The target was a tail fiber assembly protein from Lonsdalea quercina.

Target sequence: MKFSFITQGFYSEQIDYGNSIPNDAVTITDEEYIILFEGVNSGKVAFPVNGTPTLSDTRPDNYHSWDQISNTWIQTEEALQQKETDEKERLINAASSEITRATTQIAILSDKIELDDYDDGETAESVKKLLTAWKKYRIACNSVVNGNSTSLPDAP

Starting nanobody, numbered sequentially along the chain: EVQLVESGGGLVRAGGSLRLSCAASLRDPNIFIQAMGWFRQDPGKEREFVAAILIIGGATSYPDSVKGRFTISKDNARNAVYLQMNNLKPEDTAVYYCAVRVLPILHANEYDYWGQGTQVTVSS

Structure prediction before any mutation:
């Protein structure tokens, strides 16, 4: 069995790769294969220390890349920008979903007022208060979608 | 399951250039692409490694036969890799296959999923 630190690939001697085994590939023992296979499969990277295969810590998150010069997990500037973009997108998607939910609640509460049709324990005053709260909430969610706010308020 | 879509093959004169593209689509959220690569094969010959890129860190590997002429690159947003082939020679004529290796590893083999191939023909 051969292993490449550059490609993190395992190359069986029973498979004819032609000339496609990377030039850095080294012969590994059966014991090394078991350890490296389990480590790589669990999100670690194998790297040489004085020619001996060594496993990194597990990748901390999807915003970390392996740096083969330092043999450490790093966050690039590009990855940090992508993390900010992903967080902003998640916030906007959550706010958009909440606008839809608030719209449904507003429609139901408006119908109750229009038809004077209340559930047990409700009054016209309590329903109007809740309607106003949902309308304010929907406006706040729209501010998040438009980029004018960076956080969602609590729903009524 | 991974689906691979290759494009960019064709006929070109010696000394010319081509750019191959391969886009991967994943259906299982528990699988991620570890590495992508290009291989080539003429009928009746062994499949030959051409280029690979490690997705997690961007490290690249080439055999001596293409080093300095071919460049692999990736576009993580599109789950795509590209092979820029410059100074093409008649011996580069082959069917070129895109391949991906995924995690978790299924078998002790180099690549788990393969494209259908795209023909590259380099005329004298």
């Amino acid at each position: 069995m051969k292993f490449s630190f550059i490609t993190q690939g395992f190359y069986s001697e029973q498979i004819d790769y032609g000339n496609s085994i990377p030039n850095d590939a080294v012969t590994i023992t059966d014991e090394e294969y078991i350890i490296l296979f389990e480590g790589v499969n669990s999100g670690k990277v194998a790297f040489p220390v004085n020619g001996t295969p060594t496993l990194s810590d597990t990748r901390p998150d999807n915003y970390h890349s392996w740096d083969q010069i330092s043999n450490t997990w790093i966050q690039t500037e590009e990855a940090l920008q992508q993390k900010e973009t992903d967080e902003k997108e998640r916030l906007i998607n959550a706010a958009s979903s909440e606008i839809t939910r608030a719209t449904t609640q507003i429609a139901i509460l408006s119908d109750k007022i229009e038809l004077d049709d209340y559930d047990d324990g409700e009054t016209a005053e309590s329903v109007k208060k809740l309607l106003t709260a949902w309308k304010k909430y929907r406006i706040a969610c729209n501010s998040v979608v438009n980029g004018n706010s960076t956080s969602l308020p609590d729903a009524p | 399951e991974v689906q691979l879509v290759e494009s960019g093959g064709g006929l070109v004169r010696a000394g010319g250039s081509l750019r191959l593209s391969c886009a991967a689509s994943l259906r299982d959220p528990n699988i991620f692409i570890q590495a992508m690569g290009w291989f080539r094969q003429d009928p009746g010959k062994e499949r030959e490694f051409v280029a690979a890129i490690l997705i997690i860190g961007g490290a690249t590997s080439y055999p001596d036969s293409v080093k300095g002429r071919f460049t692999i690159s990736k576009d993580n947003a599109r789950n795509a890799v590209y092979l820029q082939m410059n100074n093409l020679k008649p011996e580069d004529t082959a069917v070129y296959y895109c391949a991906v290796r995924v995690l978790p590893i299924l078998h002790a083999n180099e690549y788990d999923y393969w494209g259908q191939g795209t023909q590259v023909t380099v005329s004298s």

All structures and binding outcomes described here came from computation, and none was measured.

The first candidate changed glycine 57 to alanine and alanine 59 to leucine in CDR2, and asparagine 109 to aspartate in CDR3. It scored below the starting design, which remained the reference. The original residues had made only faint contact with the target: Gly57 with Trp66, Ala59 with Ile6 and Gln68, and Asn109 with Phe10, Ile15 and Tyr17. The candidate could not be placed reliably on the target, and the effect of extra bulk in CDR2 could not be separated from that of the new charge in CDR3.

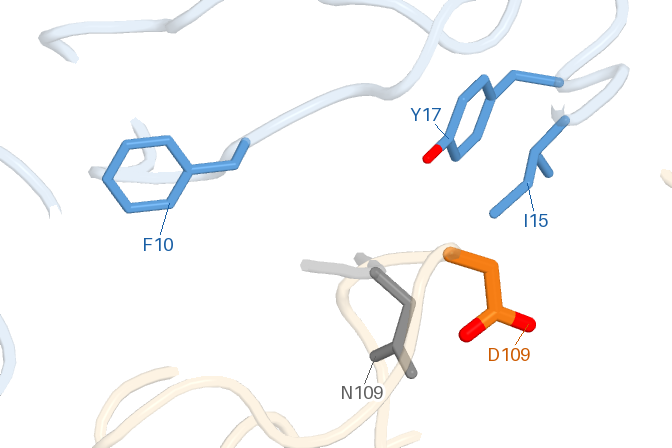
Asparagine 109 to aspartate, overlaid on the reference pose, with the old side chain in gray, the new one in orange, and target Phe10, Ile15 and Tyr17 in blue. Throughout, dashed lines are the polar contacts of just the one model drawn; the discussion ignores those that don't recur across predictions.

Mutating isoleucine 53 to methionine in CDR2 gave a candidate that scored above the reference and replaced it. Ile53 had held no consistent contact with the target, whereas Met53 grazed target Ile6. Hydrogen bonds also appeared in the binder's framework, joining the backbones of Arg47 and target Ser20, and the backbone of Tyr62 to target Asn23. The flexible, unbranched methionine may have helped the nanobody settle against the target, since its own contact was minimal.

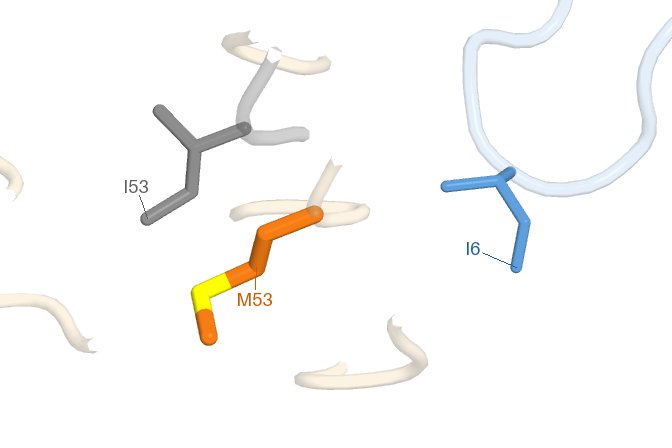
Isoleucine 53 to methionine, beside target Ile6.

With Met53 in place, asparagine 109 to valine scored far below the reference. In that reference, Asn109 of CDR3 lay against target Ile15 and hydrogen-bonded through its backbone to target Tyr17. Valine could in principle have kept both contacts, yet no dependable complex emerged. Its branching close to the backbone may have disfavored the local shape of the loop.

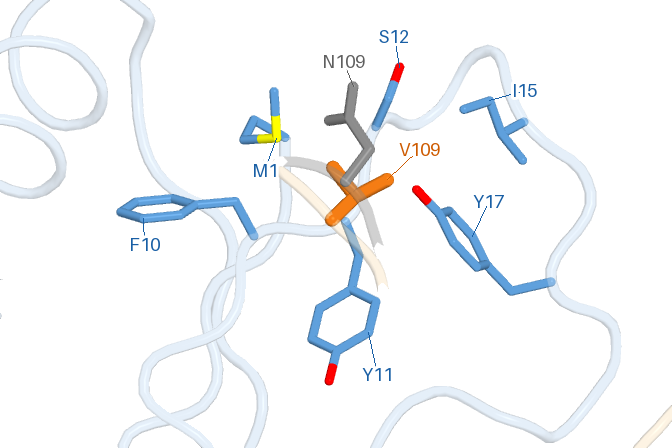
Asparagine 109 to valine, overlaid on the reference pose near target Phe10, Tyr11, Ile15 and Tyr17.

A candidate changing glutamine 34 to serine in CDR1 scored below the reference and was set aside. Gln34 had rested against target Gln8. Serine is also polar but much shorter, so it plausibly could not span the gap, although the candidate's placement was too uncertain to confirm this.

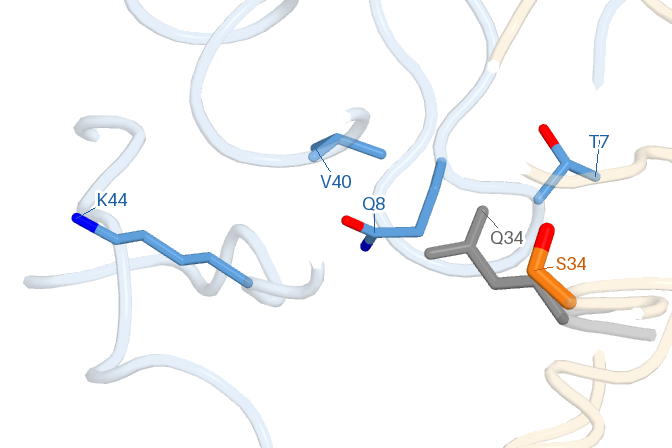
Glutamine 34 to serine, with target Thr7, Gln8, Val40 and Lys44.

Isoleucine 105 to phenylalanine, in CDR3, scored about level with the reference, so Ile105 stayed. Both side chains sat against target Phe37, Val40 and Asn41, and both residues made a backbone hydrogen bond to Asn41. This largely hydrophobic patch thus accommodated either an aliphatic or an aromatic group. Elsewhere, binder Leu54 gained contact with target Gln8 and binder Ala59 with target Ile6, while binder Leu103 shifted from target Val40 to Asn41. Binder Arg47 lost its backbone bond to target Ser20, and binder Ile56 its contact with target Trp73. These gains and losses may have roughly cancelled.

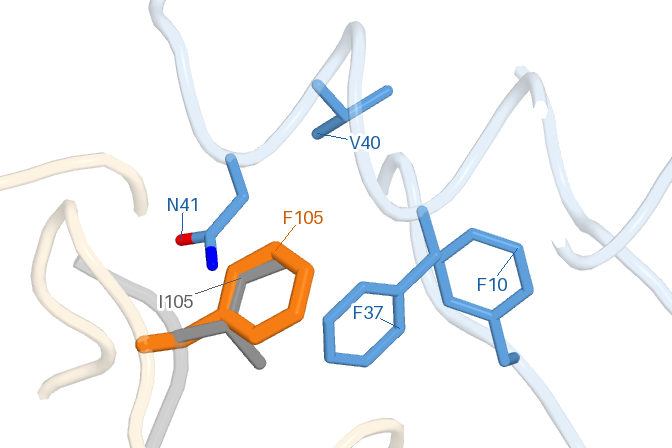
Isoleucine 105 to phenylalanine, with target Phe10, Phe37, Val40 and Asn41.

The next candidate combined leucine 54 to glutamine, isoleucine 56 to leucine and asparagine 109 to histidine, and it scored far below the reference. Ile56 had been a well-connected CDR2 residue, nestled against target Val45, Arg59 and Trp73, with its backbone bonded to that of target Trp66. Leu54 had brushed target Ile6, Gln8 and Trp66, and Asn109 had met target Ile15 and Tyr17. No trustworthy arrangement was found for the candidate. Altered branching at position 56 could have spoiled a close fit, but either of the other mutations could also have been responsible.

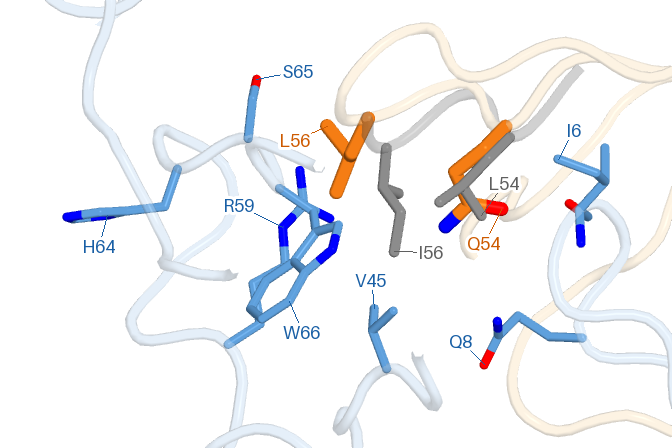
Isoleucine 56 to leucine and leucine 54 to glutamine, overlaid on the reference pose near target Ile6, Gln8, Val45, Arg59 and Trp66.

Phenylalanine 32 to glutamate, glutamine 34 to serine and leucine 54 to threonine together scored far below the reference. Phe32 in CDR1 had lightly touched target Asn62, Gln34 had leaned on target Gln8, and Leu54 had skimmed target Ile6, Gln8 and Trp66. The new complex was too uncertain to interpret. Because Ser34 alone had done less harm, replacing one or both hydrophobic residues with polar ones probably added to the loss.

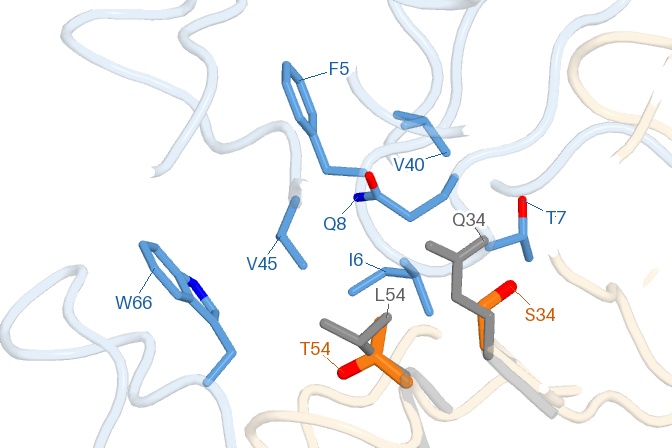
Leucine 54 to threonine and glutamine 34 to serine, overlaid on the reference pose near target Ile6, Thr7, Gln8 and Trp66.

Changing arginine 101 to lysine in CDR3 left the candidate scoring far below the reference. Arg101 had made only glancing contact with the target stretch from Thr7 to Phe10, which did not explain so large a drop, and the lysine version had no reliable placement. Positive charge alone was evidently insufficient. Arginine's longer reach and flat guanidinium group, which can donate several hydrogen bonds, may have mattered.

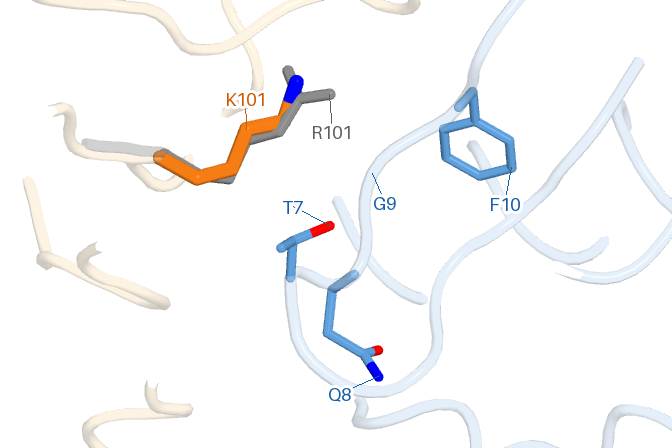
Arginine 101 to lysine, alongside target Thr7, Gln8, Gly9 and Phe10.

Three CDR3 mutations came together: leucine 103 to glutamine, isoleucine 105 to phenylalanine and tyrosine 111 to phenylalanine. The candidate scored above the reference, and all three were carried forward. Leu103 had lain against target Val40, whereas Gln103 lay against target Asn41 and hydrogen-bonded to its backbone, which a leucine side chain cannot do. Phe105 kept the contacts of Ile105 and also reached target Phe10. Phe111 rested on target Thr7, as the tyrosine had.

Binder Leu54 and Ala108 also gained contact with target Ile6 and Tyr33, respectively, while the backbone bond from Arg47 to target Ser20 and the contact of Ile56 with target Trp73 disappeared. Phe105 alone had been neutral, so the gain presumably involved the other mutations or the combination, but none could be credited individually.

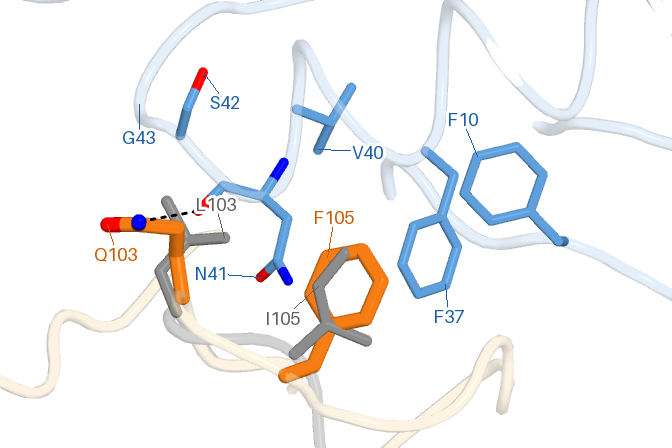
Isoleucine 105 to phenylalanine and leucine 103 to glutamine, with target Phe10, Phe37, Val40, Asn41 and Gly43.

Against this new reference, glycine 57 to lysine in CDR2 scored far below. Gly57 had just reached target Trp66. Lys57 hydrogen-bonded to the backbone of target Phe5 and lay against target Gln8, but the nanobody now sat differently on the target. A long, charged side chain may not have fitted the earlier arrangement, and its new contacts did not compensate.

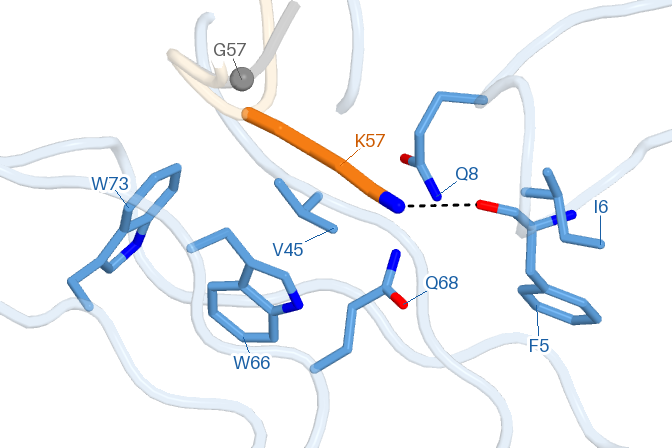
Glycine 57 to lysine, with the earlier binder overlaid on the candidate's pose, near target Phe5, Ile6, Gln8 and Trp66.

The candidate carrying alanine 59 to tryptophan, also in CDR2, scored below the reference. Alanine had scarcely met target Ile6 and Gln68, while tryptophan pressed against both and hydrogen-bonded to Gln68. These added contacts did not account for the result. Accommodating the large ring may have carried a cost, consistent with the earlier candidate containing Leu59, although that one had other mutations too.

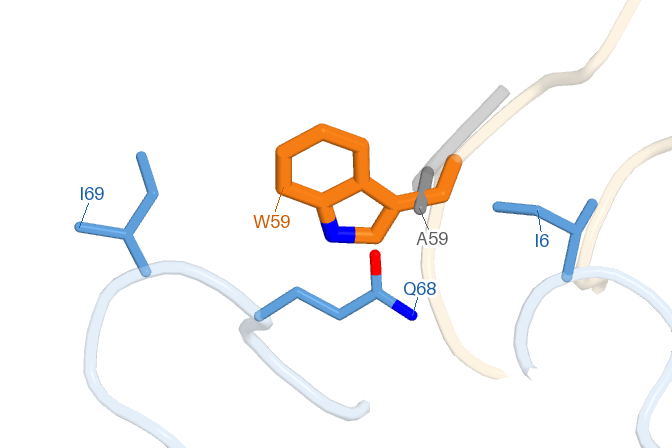
Alanine 59 to tryptophan, with target Ile6, Gln68 and Ile69.

Combining phenylalanine 32 to leucine, threonine 60 to isoleucine and phenylalanine 105 to asparagine produced a candidate that scored far below the reference. Asn105 kept the backbone hydrogen bond to target Asn41 but lost the ring's packing against target Phe10, Phe37, Val40 and Asn41. Leu32 only grazed target Asn62, where Phe32 had by now sat closely, and position 60 stayed in faint contact with target Ile6. Binder Leu54 and Gln103 also lost their packing against target Ile6 and Asn41, respectively. A small polar residue facing the hydrophobic patch seemed the likeliest cause, though it was not tested alone.

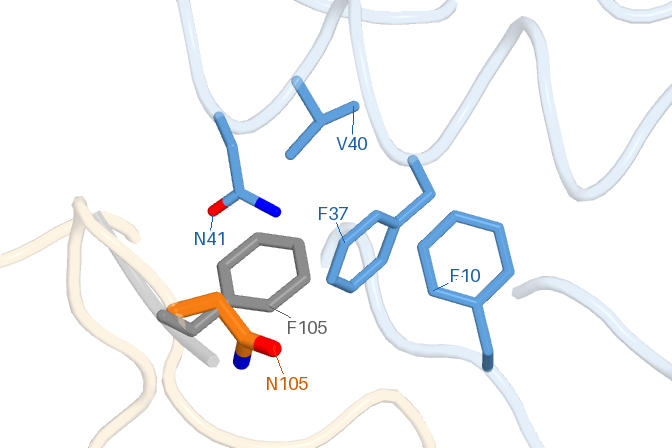
Phenylalanine 105 to asparagine, with target Phe10, Phe37, Val40 and Asn41.

Phenylalanine 111 to leucine, in CDR3, scored above the reference and was kept. Leucine lay against target Thr7 just as phenylalanine and tyrosine had, so this contact needed no aromatic ring. The gains appeared elsewhere: binder Arg47 recovered its backbone bond with target Ser20 and also packed against it, and binder Leu54 reached target Val45. The smaller side chain may have allowed closer seating across the interface.

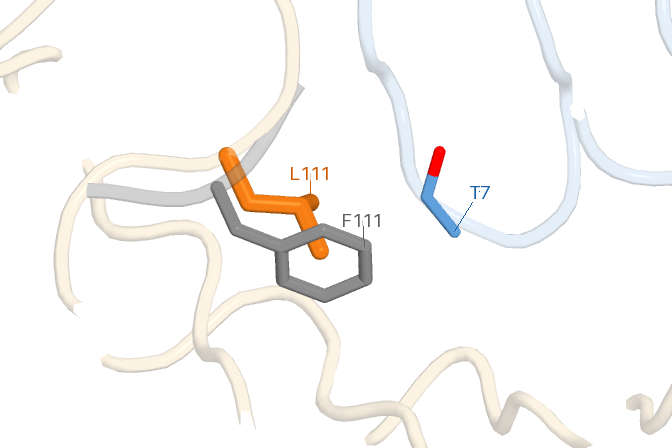
Phenylalanine 111 to leucine, beside target Thr7.

A candidate with phenylalanine 32 to methionine, isoleucine 56 to leucine and proline 104 to glutamine scored far below the updated reference. Phe32 had contacted target Asn62, Ile56 had met target Val45 and Arg59 while pairing backbones with Trp66, and Pro104 had brushed target Asn41. The candidate yielded no credible complex. Both candidates containing Leu56 had now fared badly, but neither isolated it, and losing the ring at 32 or proline's restraint on CDR3 could also have mattered.

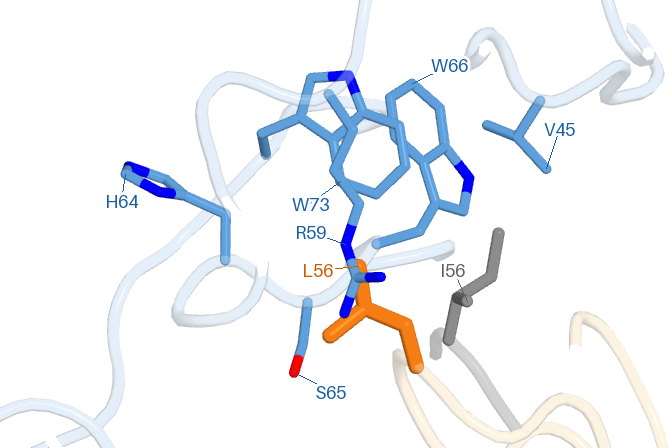
Isoleucine 56 to leucine, overlaid on the reference pose near target Val45, Arg59, Trp66 and Trp73.

Reverting phenylalanine 105 to isoleucine scored far below the reference. Phe105 had covered target Phe10, Phe37, Val40 and Asn41, and with isoleucine the nanobody could no longer be positioned with confidence. The two residues had been about equivalent when the binder carried Leu103 and Tyr111, so the value of the ring depended on its surroundings. Possibly, once Leu103 no longer covered target Val40, the hydrophobic patch relied more heavily on a large side chain at 105.

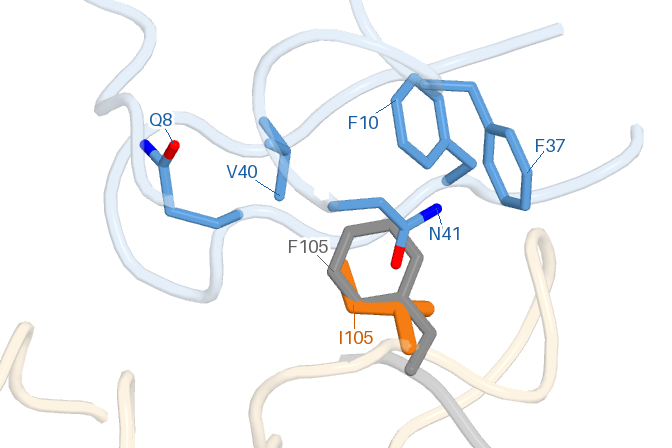
Phenylalanine 105 to isoleucine, with target Gln8, Phe10, Phe37, Val40 and Asn41.

Threonine 60 to serine, in CDR2, scored about the same as the reference, and Thr60 was retained. Either residue only skimmed target Ile6, suggesting that threonine's methyl group contributed little. The backbones of binder Ile56 and Gly57 gained hydrogen bonds to target Ser65, without a clear benefit.

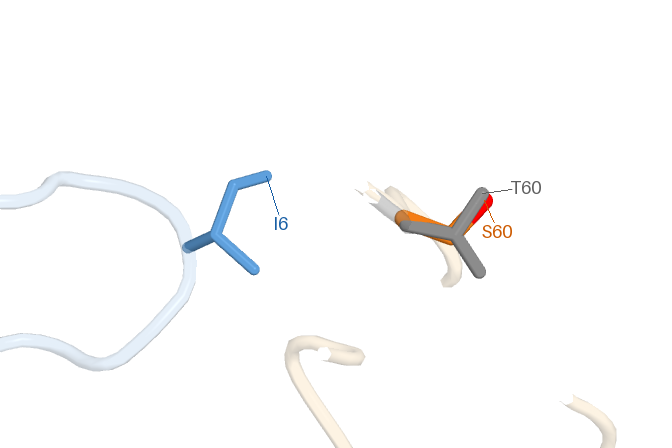
Threonine 60 to serine, beside target Ile6.

The best design overall carried isoleucine 53 to methionine, leucine 103 to glutamine, isoleucine 105 to phenylalanine and tyrosine 111 to leucine. It scored far above the starting nanobody, and its interface was predicted with confidence.

Final sequence: EVQLVESGGGLVRAGGSLRLSCAASLRDPNIFIQAMGWFRQDPGKEREFVAAMLIIGGATSYPDSVKGRFTISKDNARNAVYLQMNNLKPEDTAVYYCAVRVQPFLHANELDYWGQGTQVTVSS

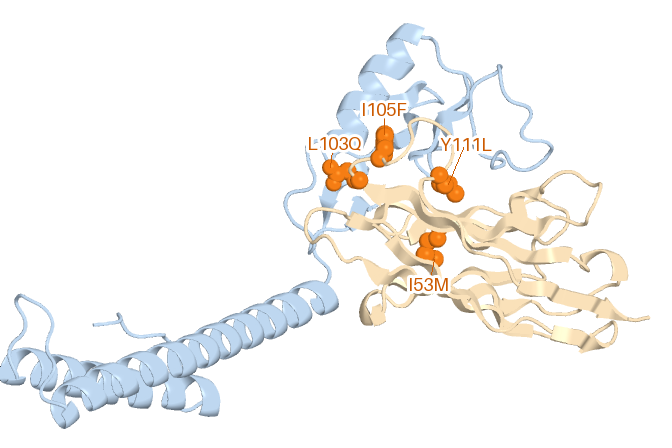
The whole final complex, with the target in pale blue, the binder in pale orange, and side chains that differ from the start as orange spheres.

The predictions favored a binder whose CDR3 covered the target's Phe10, Phe37 and Val40 patch with an aromatic ring at 105, accompanied by a glutamine at 103 bonding to the backbone of target Asn41. They preferred leucine to phenylalanine at 111, against target Thr7, and arginine to lysine at 101, which in the final design bonded to the backbone of target Gln8. In CDR2 they favored methionine at 53, and the best design kept hydrophobic Leu54 and Ile56 against target Val45, along with CDR1's Phe32 against target Asn62. Backbone pairing also carried the interface, linking binder Ile56 to target Trp66, binder Glu110 to target Phe10, and framework Arg47 and Phe49 to the target loop at Asn19 and Ser20.

The predictions disfavored lysine at 57, tryptophan at 59, serine at 34, valine at 109, and loss of the ring at 105 once Gln103 and Leu111 were present. Added contacts at a mutated residue did not by themselves mean better predicted binding, and both favorable single mutations gained their contacts mainly elsewhere in the interface.